Side-chain swaps in a minibinder against an Escherichia coli RHS repeat protein

The target was an E. coli RHS repeat protein, possibly a single domain of it: GSTKQMAWSRYGQLLAFTDCSGYTTRYEYDRYGQQIAVHREEGISTYSSYNPRGQLVSQKDAQGRETRYEYSAAGDLTATISPDGKRSTIAYDKRGRPVSVT

The starting minibinder had 70 residues: GVGRLARLILEIARRAGGSPEESIEKYAEEQPALVQRVKRRLPDVSYREINAAIIRVMRELRAELEAEAQ

Predicted complex (target, then binder):
């Protein structure tokens, strides 16, 4: 029968995972350990990018559709920009919970 | 000892399925989202520290998985 298999970097990061059906997913990381790509079978890949503070600023799906993220000076997520350019803003209460999305 | 950061990361992983294998899969599949969840819970911890802690947790889960195979 099939077994799940894993490949690891010398630093302990998961580089590949093969499931029981034999489908392999591969993962890429930048020099800071941030995940920058996930590669699935048949060329289906997603990509992530980060600013110098390490905050996720973009994710791009297999169709090239990009979602972007913006943050306050304090580091809170303040906006998500969908692939069609629609901007949704997020406000937070004193406890750090989202209280509105516009 | 195990720091606050590593404990939170393990807590999130164990709620997802409990087994080391399932936890490893979830971390790899959802790593950017996991990082954001941890940052929200522990805002004073840097993103670089979170990513380094994930690597440490993944090593521990791998060791657990390998011990179960013996």
């Amino acid at each position: 029968g099939s077994t799940k298999q894993m490949a690891w970097s010398r630093y302990g990061q998961l580089l590949a995972f093969t499931d029981c059906s034999g489908y392999t997913t591969r993962y890429e990381y930048d020099r800071y350990g941030q995940q920058i790509a996930v590669h699935r079978e048949e060329g289906i890949s997603t990509y992530s990018s980060y600013n110098p503070r390490g905050q996720l600023v973009s994710q791009k799906d297999a169709q090239g559709r990009e979602t972007r993220y913006e943050y306050s000076a304090a580091g809170d997520l303040t906006a998500t920009i969908s692939p069609d350019g629609k901007r949704s803003t997020i406000a937070y209460d004193k406890r750090g919970r989202p209280v509105s999305v516009t | 000892g195990v720091g606050r950061l590593a404990r939170l990361i393990l807590e999130i992983a164990r709620r997802a399925g409990g087994s080391p294998e399932e936890s490893i899969e979830k971390y790899a599949e959802e790593q950017p989202a996991l990082v954001q969840r941890v940052k929200r819970r522990l805002p004073d911890v840097s993103y670089r520290e979170i990513n380094a802690a994930i690597i440490r947790v993944m090593r521990e889960l791998r060791a657990e998985l390998e011990a179960e195979a013996q």

The site spanned target strands carrying M6, W8, F17, Y27 and R40, and loops that included Y11 to L14, Y32 to Q35 and N51 to L56. The binder met this surface with its second and third helices. All structures were computed, and every verdict on binding came from a prediction of the interface, not from a measurement. Each variant was made from and compared with the parent sequence, meaning the best design up to that point.

The double swap R59→K/R62→D, in helix 3, was predicted to weaken binding greatly. Binder R59 had hydrogen-bonded to the backbone of target Y11, and binder R62 had rested on target W8. The variant could not be placed reliably on the target, and neither swap could be blamed alone.

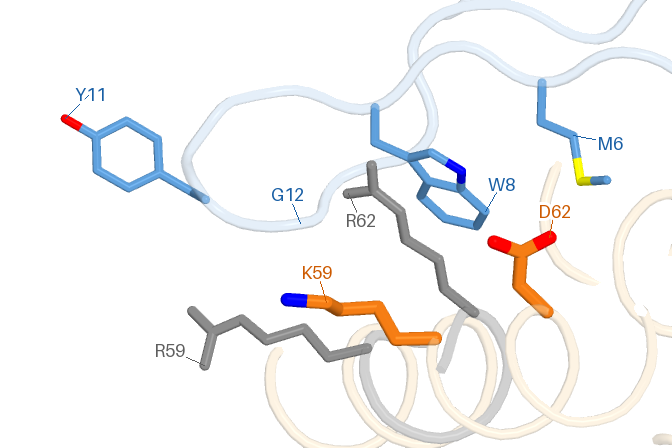
R59→K/R62→D is shown with old side chains in gray, new ones in orange and target M6, W8, Y11 and G12 in blue. Here and below, any dashes link polar atoms that lie close in one sampled model; a bond that most other predictions lack is treated as absent in the text.

R59→Y came out behind in the prediction. Tyrosine lost the hydrogen bond to target Y11 and found no stable partner, while binder N51 lost touch with target G33 and Q34. Arginine's long, flexible donor probably reached that backbone better than a rigid ring could.

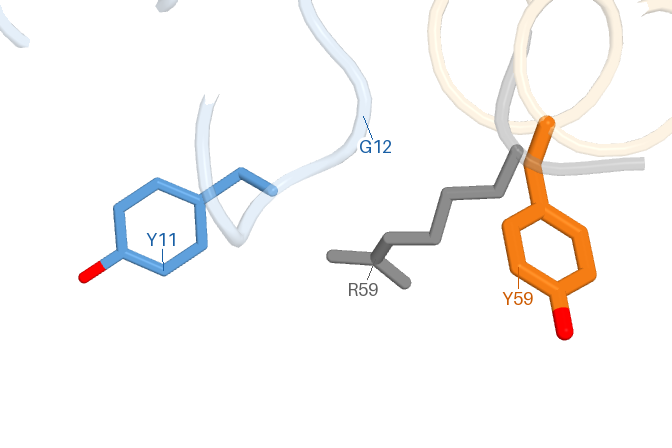
R59→Y is shown beside target Y11 and G12.

With Y47→E, in helix 3, the modelled interface improved, and this variant became the parent sequence. Both side chains lay against target G54 and Q55, so the contacts did not explain the gain. A negative charge may have suited a loop that also carried target R53.

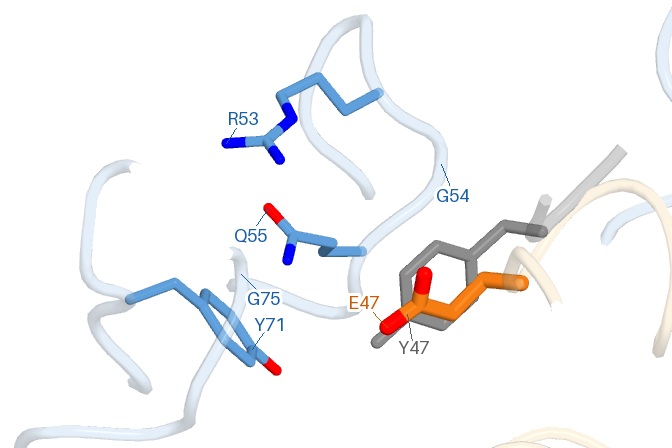
Y47→E appears with target R53, G54, Q55 and Y71.

E21→W/R48→Y was expected to reduce affinity sharply. In helix 2, tryptophan kept glutamate's contacts with target K4 and M6 and added Q5 and F17. In helix 3, tyrosine kept arginine's partners, added target Q34 and R53, and hydrogen-bonded to the backbone of target G54. Broader contact was no guarantee of a better design, perhaps because the lost charges mattered more.

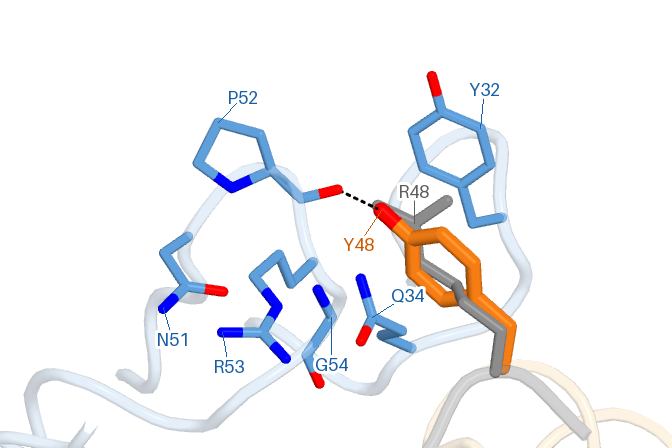
R48→Y is drawn among target Y32, Q34 and N51 to G54.

A28→V, in helix 2, fell far behind in the prediction. Alanine had nestled against target L14 and Y27, with a backbone hydrogen bond to target Q35, whereas the variant had no dependable binding geometry. Valine branches close to the backbone, which may have strained the helix or crowded this close approach.

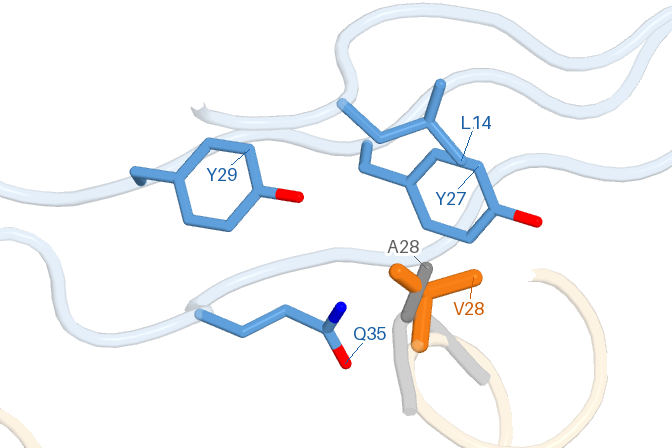
A28→V is shown with target L14, Y27, Y29 and Q35.

R62→L was predicted to be very harmful. Leucine still touched target W8, and binder R59 even gained a contact with target G12. One plausible reason was that arginine's flat, positive end can interact with a tryptophan ring in a way that an aliphatic side chain cannot.

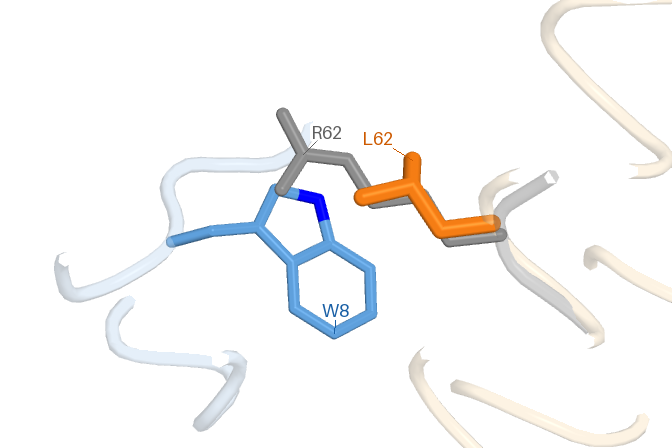
R62→L appears beside target W8.

E25→V, in helix 2, was predicted to strengthen binding and was carried forward. The glutamate's original salt bridge to target K4 was already absent in the parent sequence, leaving only its contact with target F17. Valine kept that contact and probably offered the phenyl ring a more suitable, nonpolar neighbor.

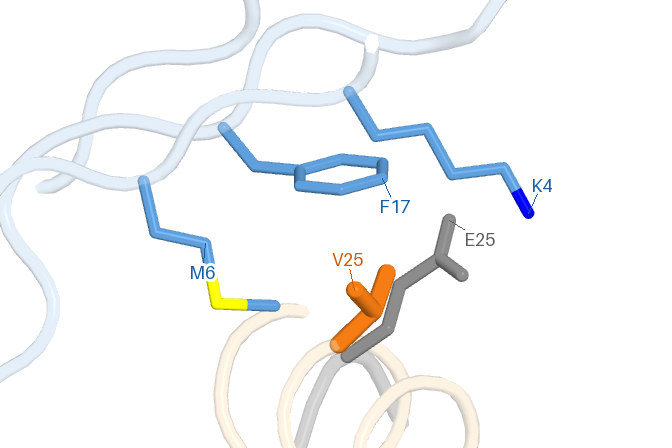
E25→V is drawn with target K4, M6 and F17.

The modelled interface deteriorated with Q31→N, in helix 2. Asparagine stayed against target Q35 but lost glutamine's hydrogen bond to the backbone of target G33, presumably because it was one carbon shorter. Binder N51 bonded to that backbone instead, and binder P32 lost contact with target Q35.

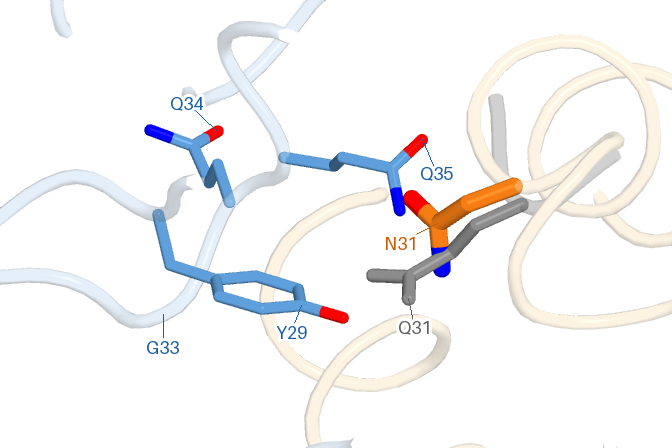
Q31→N is shown near target Y29 and G33 to Q35.

L5→A/E29→D came out ahead in the prediction, and both swaps entered the parent sequence. Position 5, in helix 1, had no lasting target contact either way. In helix 2, aspartate kept the hydrogen bond to target Y27 and the salt bridge to target R40, although its packing against Y27 disappeared, as did that of binder P32 against target Q35. The shorter acid may have held those bonds with less freedom to lose, but neither swap was tested alone.

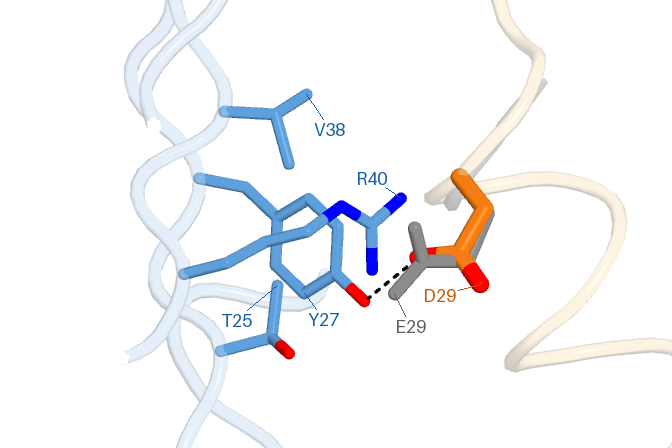
E29→D appears with target T25, Y27, V38 and R40.

I24→W/I55→V was predicted to weaken binding severely. Binder I24, in helix 2, had sat against target M6 and W8, and binder I55, in helix 3, against target Q13. No trustworthy complex emerged, and this pair by itself could not show which swap was responsible.

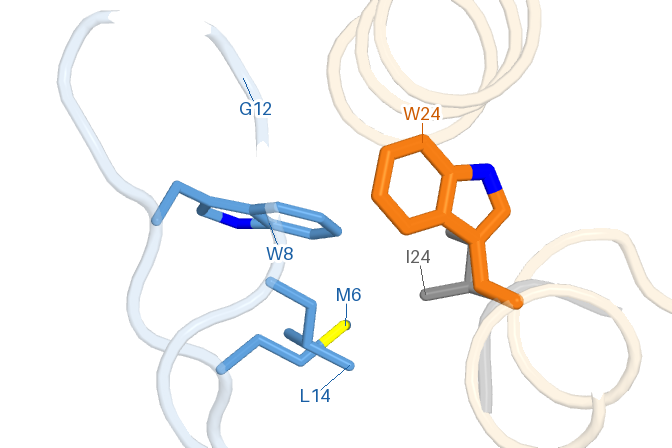
I24→W is drawn among target M6, W8, G12 and L14.

R48→L/R62→I was expected to reduce affinity. Leucine gave up arginine's contact with target Y32 and its hydrogen bond to the backbone of target P52, touching target Q34, R53 and G54 instead. Isoleucine kept target W8 and added G12, but binder M58 lost its hold on W8. Nonpolar packing apparently did not replace what the two arginines had supplied together.

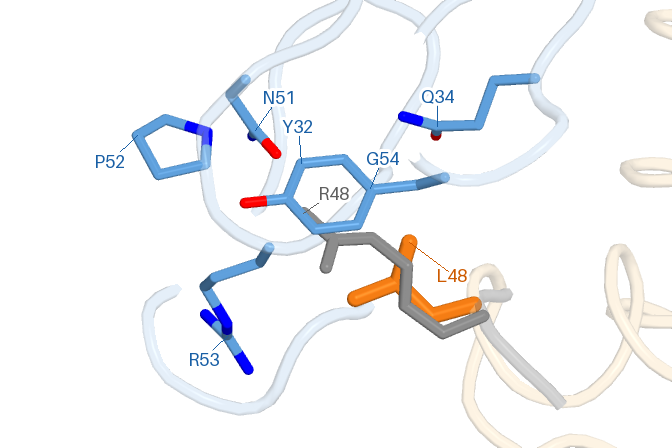
R48→L is shown beside target Y32, Q34 and N51 to G54.

I55→V alone was predicted to be harmless but offered no gain, so it was not kept. The contact simply shifted from target Q13 to G12. This tolerance pointed to I24→W as the likely trouble in the earlier pair, perhaps through excess bulk.

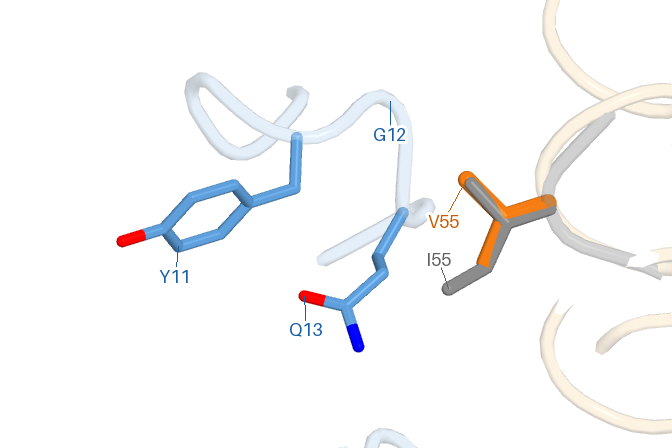
I55→V appears beside target Y11, G12 and Q13.

V25→L left predicted binding about the same, and valine stayed. Leucine retained target F17 and also reached target M6, suggesting that a modest nonpolar side chain was already enough here.

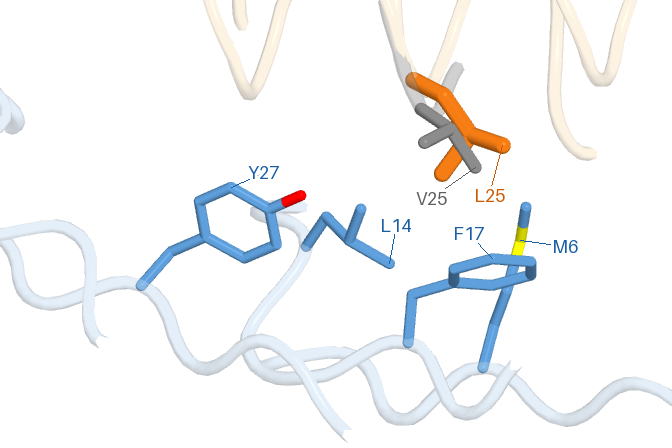
V25→L is drawn with target M6, L14, F17 and Y27.

With P32→K, in helix 2, the modelled interface deteriorated. Proline had leaned on target L56, while lysine touched target S48, L56 and Q59 and hydrogen-bonded to S48. The added contacts did not account for the decline, though confining a flexible, charged chain may have carried a cost.

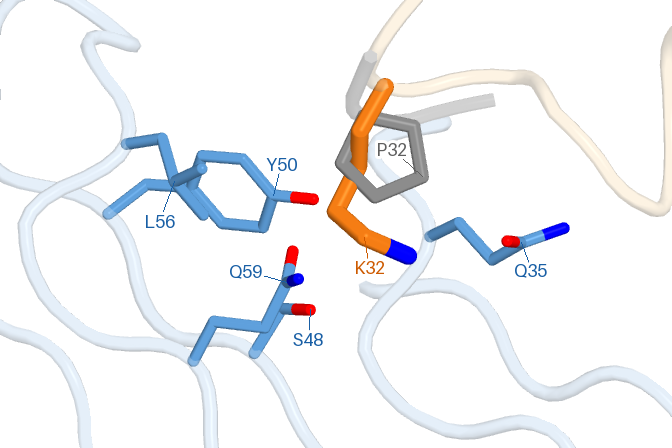
P32→K is shown near target S48, Y50, L56 and Q59.

The binder swaps G18→L/R40→S came out roughly level in the prediction and were not adopted. Neither position, one in a loop and the other in helix 2, engaged the target consistently before or after.

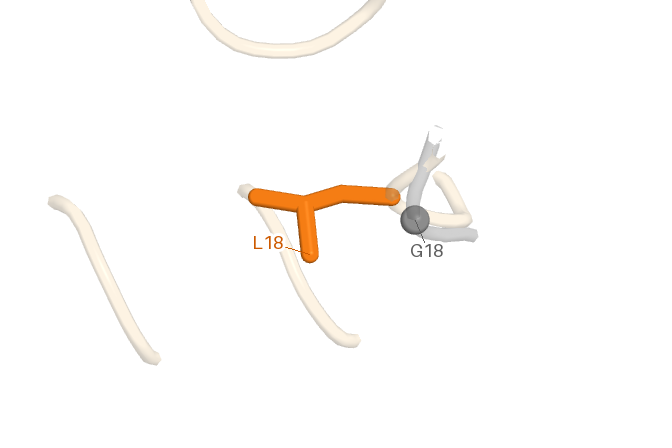
G18→L appears with no target residue close enough to be drawn.

A28→L was predicted to be harmful. Leucine preserved alanine's contacts with target L14, Y27 and Q35, but binder Q31 lost its hydrogen bond to target G33. The extra bulk may have nudged the helix. Valine had cost more, albeit in an earlier parent sequence, so shape probably mattered as well as size.

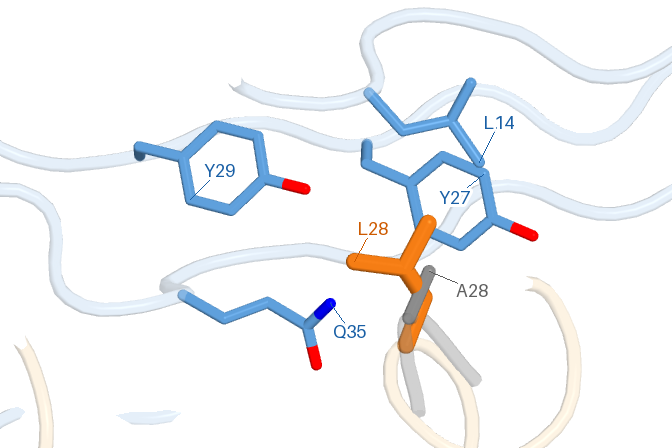
A28→L is drawn with target L14, Y27, Y29 and Q35.

A28→P/R59→M was expected to reduce affinity greatly, and no convincing arrangement with the target was found. Proline could have distorted the helix where alanine had met target L14, Y27 and Q35, and methionine could not donate arginine's hydrogen bond to target Y11. Either or both might have been responsible.

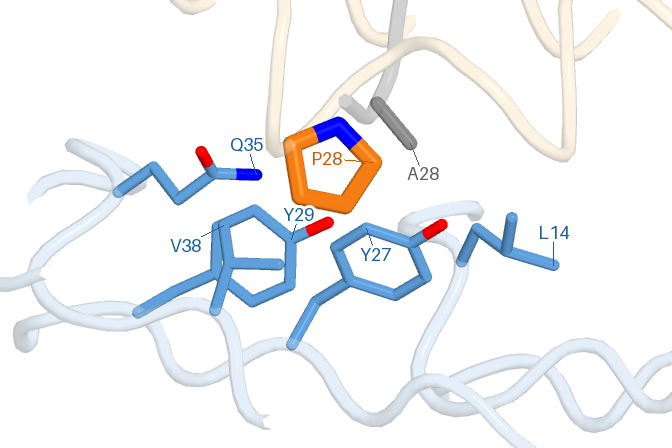
A28→P, laid onto the earlier design's pose, is shown near target L14, Y27, Y29 and Q35.

I24→R came out far behind in the prediction. Isoleucine had fitted against target M6 and W8, but the variant's position on the target was uncertain. Like tryptophan, arginine was probably too large, and it also brought a charge to a nonpolar patch.

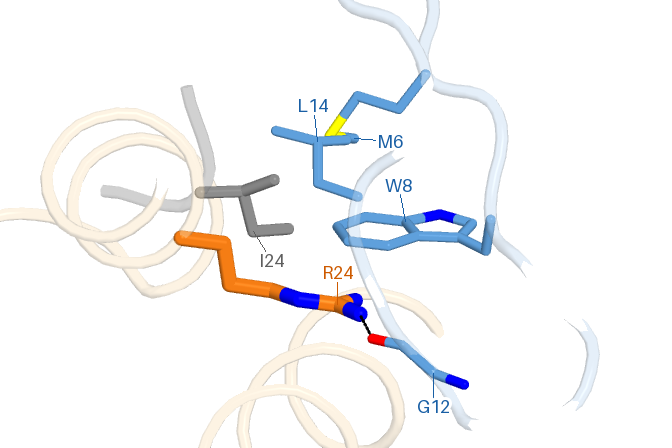
I24→R appears among target M6, W8, G12 and L14.

The best design carried L5→A/E25→V/E29→D/Y47→E. Its interface was modelled with confidence, and it was predicted to bind far better than the start.

Its sequence was: GVGRAARLILEIARRAGGSPEESIVKYADEQPALVQRVKRRLPDVSEREINAAIIRVMRELRAELEAEAQ

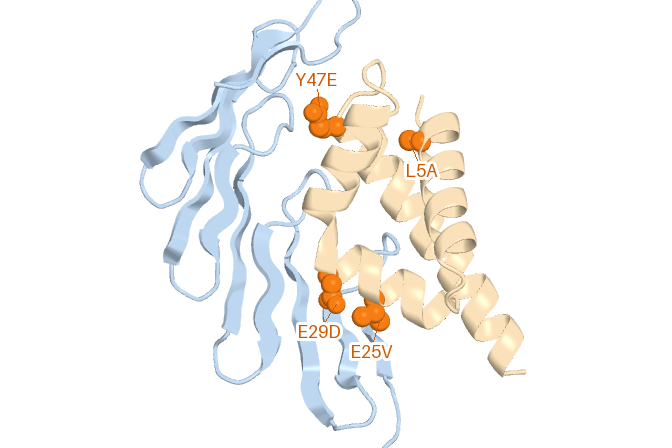
The whole final complex is shown with the target in pale blue, the binder in pale orange and side chains that differed from the start as orange spheres.

In binder helix 2, the predictions favored compact nonpolar side chains: isoleucine at 24 against target M6 and W8, valine or leucine at 25 against target F17, and alanine at 28 against target L14 and Y27. Around these, the favored design had glutamate at 21 for target K4, aspartate at 29 for target Y27 and R40, glutamine at 31 to reach the backbone of target G33, and proline at 32 against target L56.

In helix 3, they favored glutamate over tyrosine at 47, arginine at 59 for the backbone of target Y11, and arginine at 62 for target W8, while 55 accepted isoleucine or valine. Support for binder E21, D29 and R48 came only from paired swaps, and binder N51, M58 and L65 touched the target but were never varied. The predictions argued against bulk or charge at 24, replacing alanine at 28, shortening 31, removing the interface arginines, and adding contacts for their own sake.